# Mutational analysis of a minibinder against a DUF4163 domain-containing protein

The target was a DUF4163 domain-containing protein from the Bacteroidota/Chlorobiota group.

Target sequence: MLRILTIILLLNGVCAFGQNVRIDTLHLPKGENSAQLPATDLKFPIIKTGNTTVEAMLNKDLKNRFTKNEFQDLPTDSTLLLWADNHIISLDFEVTYRKNGLLSLKISGEWCSAYCTSWTDYFTYSTSTGKYVSIDEIVDTTGKFREIVLADKSRQYEEQRQELKRMQLDKNSEVDEGTYNLALENYNDCDKSFELKTFALYPDHLEIIEKCYLPHVMQNLTPIIELKYKYKAIKKYLKMKN

Starting binder sequence: GVSRETRHRLLRLEYDLRKAGRSDAERVAALKEALADLFDPDDAEDRREMADVIAQVLTPGNTPETREALERLRQ

Predicted structure:
Amino acid sequence: MLRILTIILLLNGVCAFGQNVRIDTLHLPKGENSAQLPATDLKFPIIKTGNTTVEAMLNKDLKNRFTKNEFQDLPTDSTLLLWADNHIISLDFEVTYRKNGLLSLKISGEWCSAYCTSWTDYFTYSTSTGKYVSIDEIVDTTGKFREIVLADKSRQYEEQRQELKRMQLDKNSEVDEGTYNLALENYNDCDKSFELKTFALYPDHLEIIEKCYLPHVMQNLTPIIELKYKYKAIKKYLKMKN
Amino acid sequence: GVSRETRHRLLRLEYDLRKAGRSDAERVAALKEALADLFDPDDAEDRREMADVIAQVLTPGNTPETREALERLRQ
Repeated sequence: MLRILTIILLLNGVCAFGQNVRIDTLHLPKGENSAQLPATDLKFPIIKTGNTTVEAMLNKDLKNRFTKNEFQDLPTDSTLLLWADNHIISLDFEVTYRKNGLLSLKISGEWCSAYCTSWTDYFTYSTSTGKYVSIDEIVDTTGKFREIVLADKSRQYEEQRQELKRMQLDKNSEVDEGTYNLALENYNDCDKSFELKTFALYPDHLEIIEKCYLPHVMQNLTPIIELKYKYKAIKKYLKMKN
Repeated sequence: GVSRETRHRLLRLEYDLRKAGRSDAERVAALKEALADLFDPDDAEDRREMADVIAQVLTPGNTPETREALERLRQ
């Protein structure tokens, strides 16, 4: 009886270690239209869960979210080649969390025409179901944690408005009154419209993402908002194991 | 280039359209129309310059529609 139970536990333990999520890299060649631009290797993640149905669902959803549902009927490689054909000069990804049946990753790219714009998109999935995971499944967004995030966000926006004012008052800066007023209006709108939705899981903390997009000519004025919360500090609000 | 006053006017227009929920393509089209008297659409250098001005003032989503619209303006 005991030896049989020991063998069963060891076999289950070995099976659990062999079921880790793996992230393969899809390497995309530069498209003909982007061949004239300096470009790095374009890399996109392919998620391997060990379950073909879950993998197919997850990878299709990831491609469709990343490309904003453009080319929904195409395989991932064809979709990304068409999606990136003009002026995408870099594409890379980072797995930020891979634990407890959750996968969190970010995908970063750079698009150039007259100006270069970098962006990062954030995705979290259940590796058991293949479904996209929202912030409401990670943490209680309706109570005290929400109040903490909103207070932190508002304080940081006020600090950024004060920095913007310093730049306007600096005679050596290129921030004239018209540019200052428009940036300030954008800051106020971003601050007011903030939604506790976009996030990334990291090994020791949750990050809430706030991005305030400005016109290309004003990108140097983009406010820096960082909302990072150690799991042990927010443990009572979490709905996930960490 | 365009004057500083013109650039600020275009930035304001782009902002107002974004607040109204207009798409990237709608904002590009409106900016093109606002610049129509400053650039000759039959002149290749003017088309390229107009595209550069629109790109400066645009707050685009990274969509193929926006990329394609800007590329067509430069052609």

Binding was never measured; all structures and outcomes described here were computational predictions.

## 1. Variant L58M+N62D

L58M+N62D was predicted to bind more tightly than the starting design and became the running best. Both loop positions kept their partners: M58 hydrogen-bonded through its backbone to target H216, and D62 lay against target W119. Elsewhere, binder A55 and R67 gained packing against target Y115 and N86, respectively, but the mutated residues' own contacts did not explain the improvement.

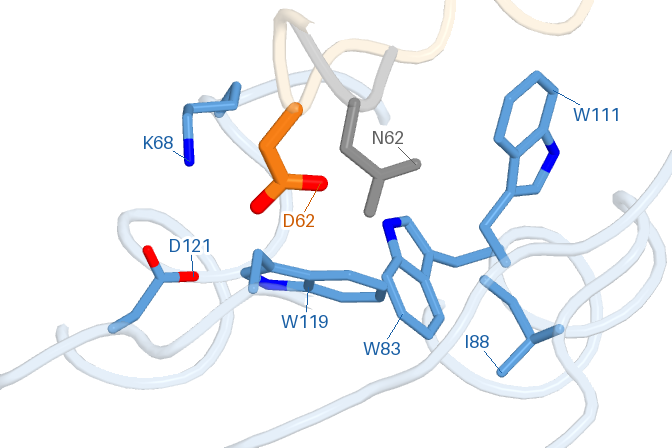
N62D (old side chain gray, new orange) with target K68, W83, I88, W111, W119 and D121 (blue). Only one of the repeated predictions is pictured each time, with dashes for its possible hydrogen bonds; some don't hold up in repeat predictions, and the text doesn't count them.

## 2. Variant P60T+D62I

P60T+D62I produced a large predicted loss and was discarded. In the binder loop, T60 hydrogen-bonded to target L214 but gave up proline's contact with target Y213, while I62 exchanged target W119 for W111 and T117. Proline restricts backbone motion, so its removal may have loosened the loop, although losing the aspartate could also have mattered.

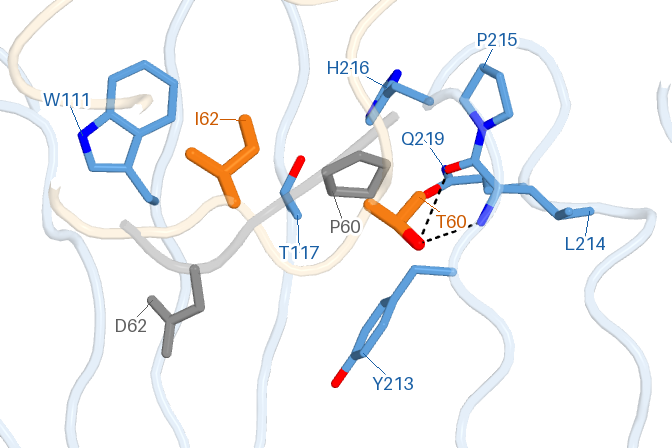
P60T+D62I with target W111, T117, Y213, L214, H216 and Q219.

## 3. Variant T59S+D62P

T59S+D62P was predicted to bind far more weakly, leaving the running best unchanged. The binder could not be placed reliably, so its new contacts were unknown. Serine's missing methyl group may have weakened packing against target Y213 and L214, or proline at position 62 may have distorted the loop.

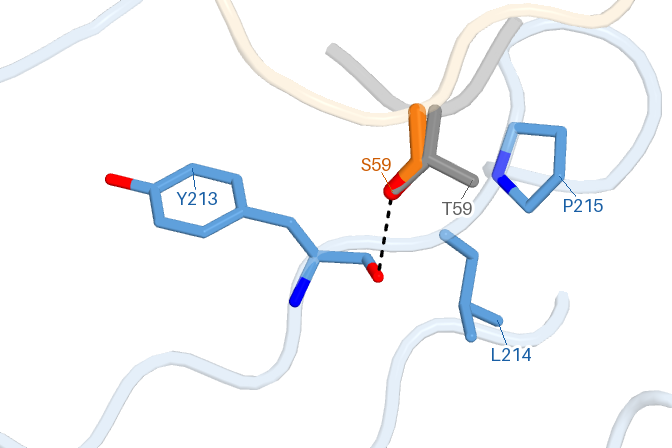
T59S with target Y213, L214 and P215.

## 4. Variant A55F+E71R+R74E

A55F+E71R+R74E gave a predicted gain, and all three mutations were carried forward. In helix 3, F55 rested against target Y115 and H216, whose rings plausibly suited an aromatic partner. In helix 4, E74 hydrogen-bonded to target S113 and packed against target A114, which the arginine had only grazed. Position 71 remained peripheral. The individual contributions were not separated.

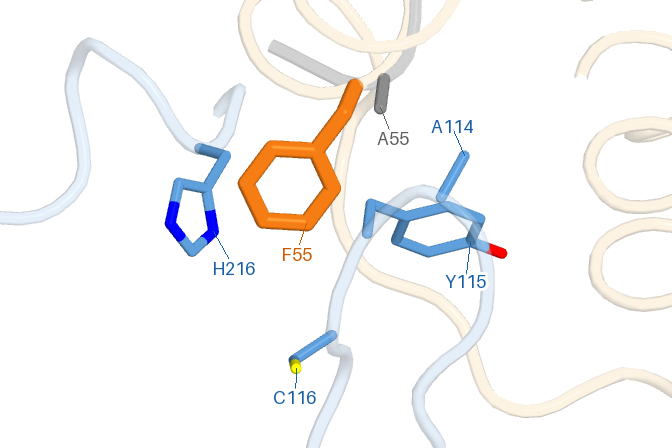
A55F with target A114, Y115, C116 and H216.

## 5. Variant R18N+P64R

R18N+P64R left predicted binding essentially unchanged and was not retained. Shortening residue 18 in helix 1 removed its hydrogen bond to target N186. In helix 4, R64 added a salt bridge to the existing contact with target E70 and reached target F71 and W83. These effects may have cancelled.

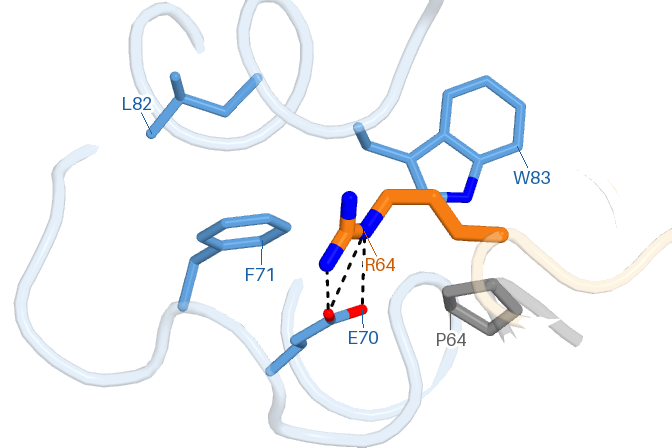
P64R with target E70, F71, L82 and W83.

## 6. Variant K19N+Q56M+L70R

With K19N+Q56M+L70R, the design was predicted to bind more weakly, and the running best stood. Neutral N19 replaced the salt bridge to target D189 with a hydrogen bond. M56 preserved its backbone bonds and added contact with target Y115, whereas R70 left that tyrosine for target W111. Losing a charge pair, or putting a charge among aromatic rings, may have outweighed the methionine's packing.

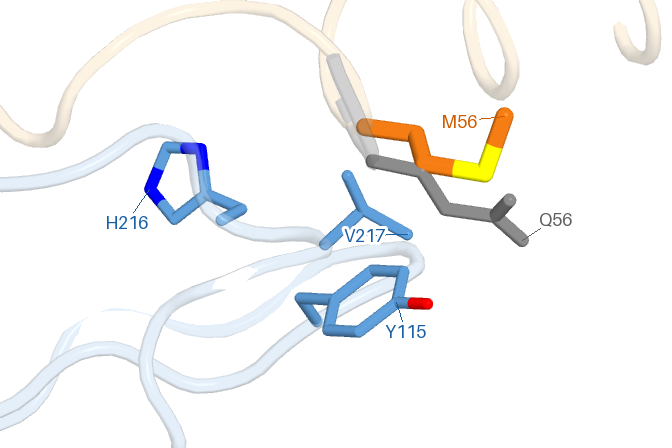
Q56M with target Y115, H216 and V217.

## 7. Variant F55A+T59Q

F55A+T59Q brought a large predicted loss and was rejected. A55 made a backbone hydrogen bond to target H216 but lacked the ring's packing against target Y115 and H216. The longer Q59 only skimmed target Y213 and L214, where threonine had sat closely. Poorer packing at either site could have been responsible.

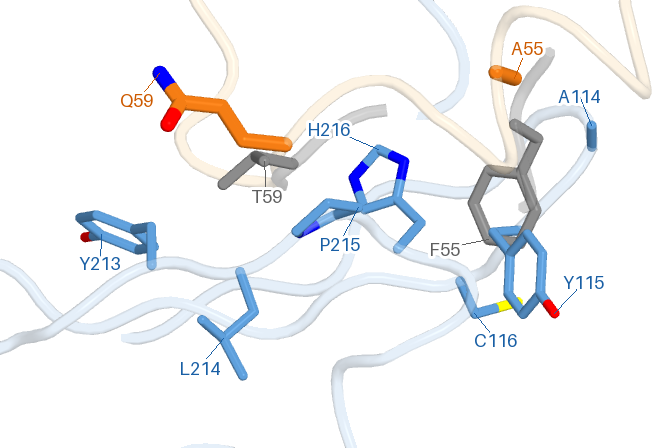
F55A+T59Q with target Y115, Y213, L214, P215 and H216.

## 8. Variant R9E+T63F

R9E+T63F was predicted to bind more tightly and replaced the running best. Loop residue T63 had made no lasting contact, whereas F63 reached target W83, I88 and W111, a hydrophobic patch well suited to a phenyl ring. Position 9 in helix 1 stayed outside the interface, making F63 the likelier cause, though it was not tested alone.

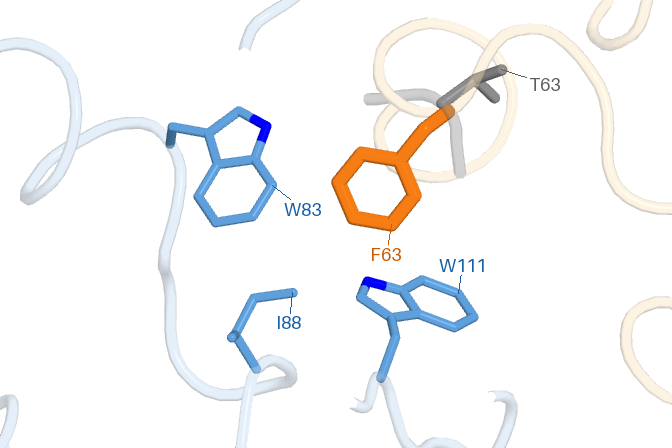
T63F with target W83, I88 and W111.

## 9. Variant F55A+T59H+F63P

For F55A+T59H+F63P, the predicted loss was large, and none of the mutations was kept. A55 lost the ring's packing against target W111, S113, Y115 and H216. H59 hydrogen-bonded to target N186 but left target Y213, and P63 touched target W111 and W119 without reaching W83 or I88. The new contacts apparently could not make up for removing both phenyl rings and the threonine.

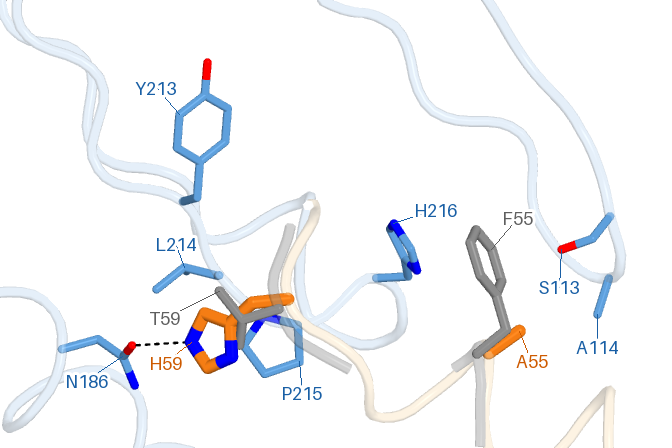
F55A+T59H with target S113, N186, Y213, L214, P215 and H216.

## 10. Variant R27I+M50L

R27I+M50L made no appreciable difference to predicted binding and was not adopted. Neither position 27 in helix 2 nor position 50 in helix 3 engaged the target persistently, before or after mutation, which fitted the neutral result.

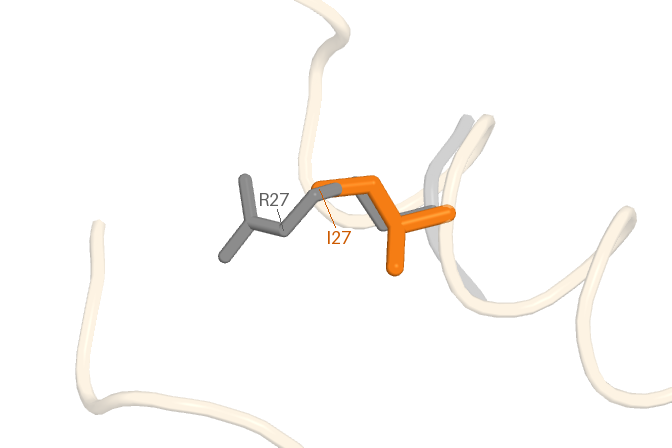
R27I, with no target residue near enough to be drawn.

## 11. Variant R4N+P60V

R4N+P60V was predicted to bind more weakly and was set aside. In helix 1, N4 lost the salt bridge that arginine had formed with target D176. V60 retained proline's contacts with target Y213 and H216, so the cost may have come from the missing charge pair, a more flexible loop, or both.

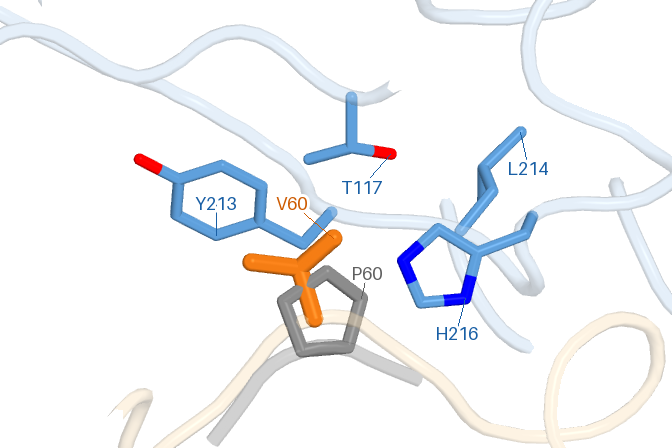
P60V with target T117, Y213, L214 and H216.

## 12. Variant A25R+M58L+T59N

A25R+M58L+T59N resulted in a predicted loss, so the running best remained. Position 25 in helix 2 stayed off the interface, and L58 kept its backbone pairing with target H216 but lost a further hydrogen bond to it. N59 preserved threonine's partners, adding target P215 and a hydrogen bond to the backbone of target Y213. However, binder F63 lost target I88, and binder R67 lost its salt bridge to target E70, suggesting that changes in the loop disturbed neighbouring contacts.

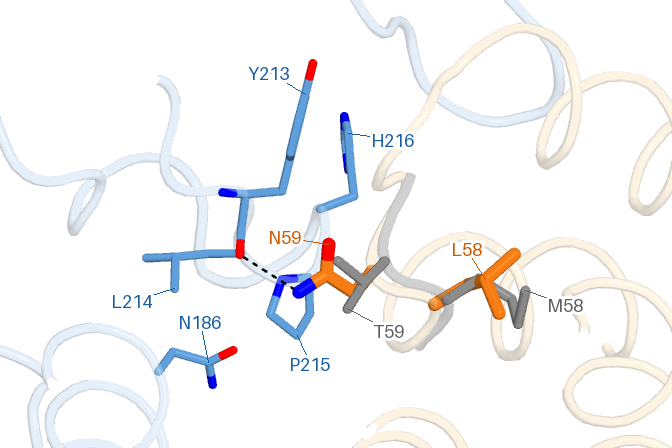
M58L+T59N with target N186, Y213, L214, P215 and H216.

## 13. Variant D24E+R71S

D24E+R71S yielded a predicted gain and became the running best. Neither original residue had a stable target partner; afterwards, E24 in helix 2 still had none, and S71 merely brushed target W111. Binder A51 now packed against target Y115 and binder D52 hydrogen-bonded to it, while binder F55 lost contact with target W111. The benefit may thus have been indirect, through a resettling of helix 3.

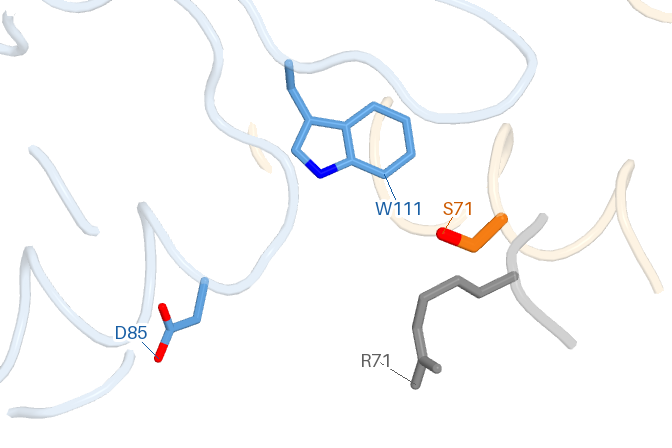
R71S with target D85 and W111.

## 14. Variant P60N+L73W

P60N+L73W was predicted to bind much more weakly and was dropped. Binder P60 had rested against target H216, and L73 in helix 4 against target Y115, but the variant gave no dependable arrangement for comparison. A slackened loop or crowding by the bulky tryptophan were both possible causes.

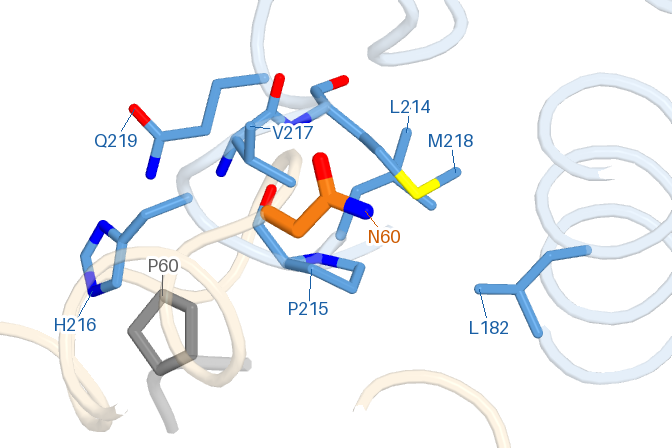
P60N, with the variant overlaid on the earlier design's pose, and target L182, L214, P215, H216, V217, M218 and Q219.

## 15. Variant H8N+T59V

H8N+T59V led to a predicted loss and was not carried forward. In helix 1, N8 gave up histidine's packing against target G178. V59, similar to threonine in shape but lacking its hydroxyl, kept target L214 and traded Y213 for P215. The contacts of binder A51 and D52 with target Y115 also disappeared, which may have contributed.

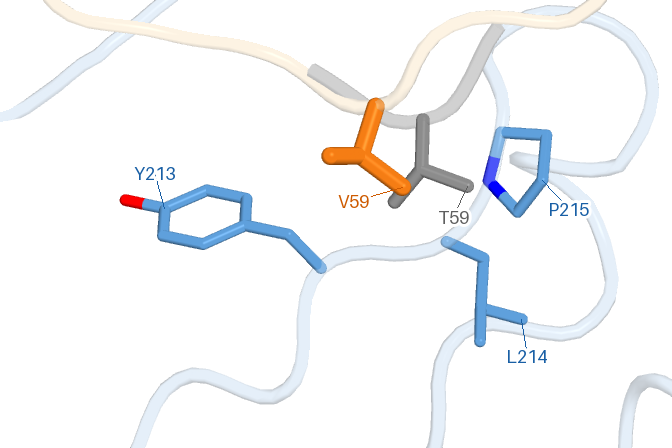
T59V with target Y213, L214 and P215.

## The final design and the target's preferences

Variant 13 was the best overall and was predicted to bind far more tightly than the starting design, from which it differed by R9E+D24E+A55F+L58M+N62D+T63F+E71S+R74E.

Final binder sequence: GVSRETRHELLRLEYDLRKAGRSEAERVAALKEALADLFDPDDAEDRREMADVIFQVMTPGDFPETREALSRLEQ

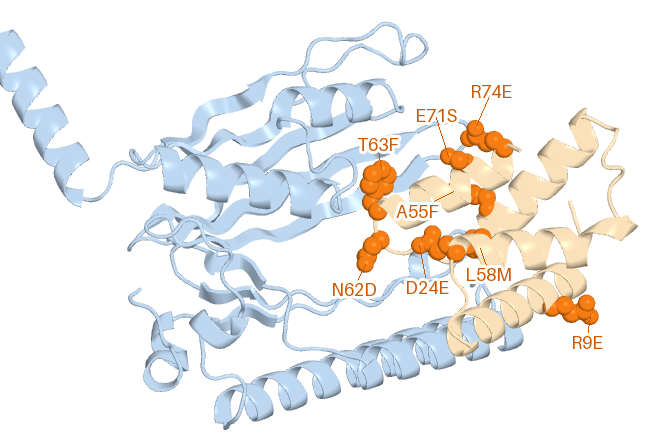
The final complex, with the target pale blue, the binder pale orange and side chains that differ from the start as orange spheres.

The predictions favored a binder that covered the target's aromatic surfaces with hydrophobic side chains. In the final model, binder F55 lay against target Y115 and H216, and binder F63 against target W83, W111, T117 and W119. Binder L70 and L73 extended the packing around target Y115, while binder D52 and E74 supplied hydrogen bonds to target Y115 and S113, respectively.

The favored designs also met acidic target residues with positive charge: binder R4, R12, K19 and R67 paired with target D176, E185, D189 and E70, respectively. Binder L11 and Y15, which were never varied, covered the region around target L182, and the backbone of binder residues 56 and 58 paired with that of target H216.

The predictions argued against trading binder R4 or K19 for asparagine, removing the phenyl rings at 55 and 63, or replacing the loop's compact T59 and rigid P60 beside target Y213, L214 and H216. Every variant that altered either loop residue was predicted to bind more weakly, even when it gained hydrogen bonds. Because mutations always came in combination, these preferences for individual positions remained inferences.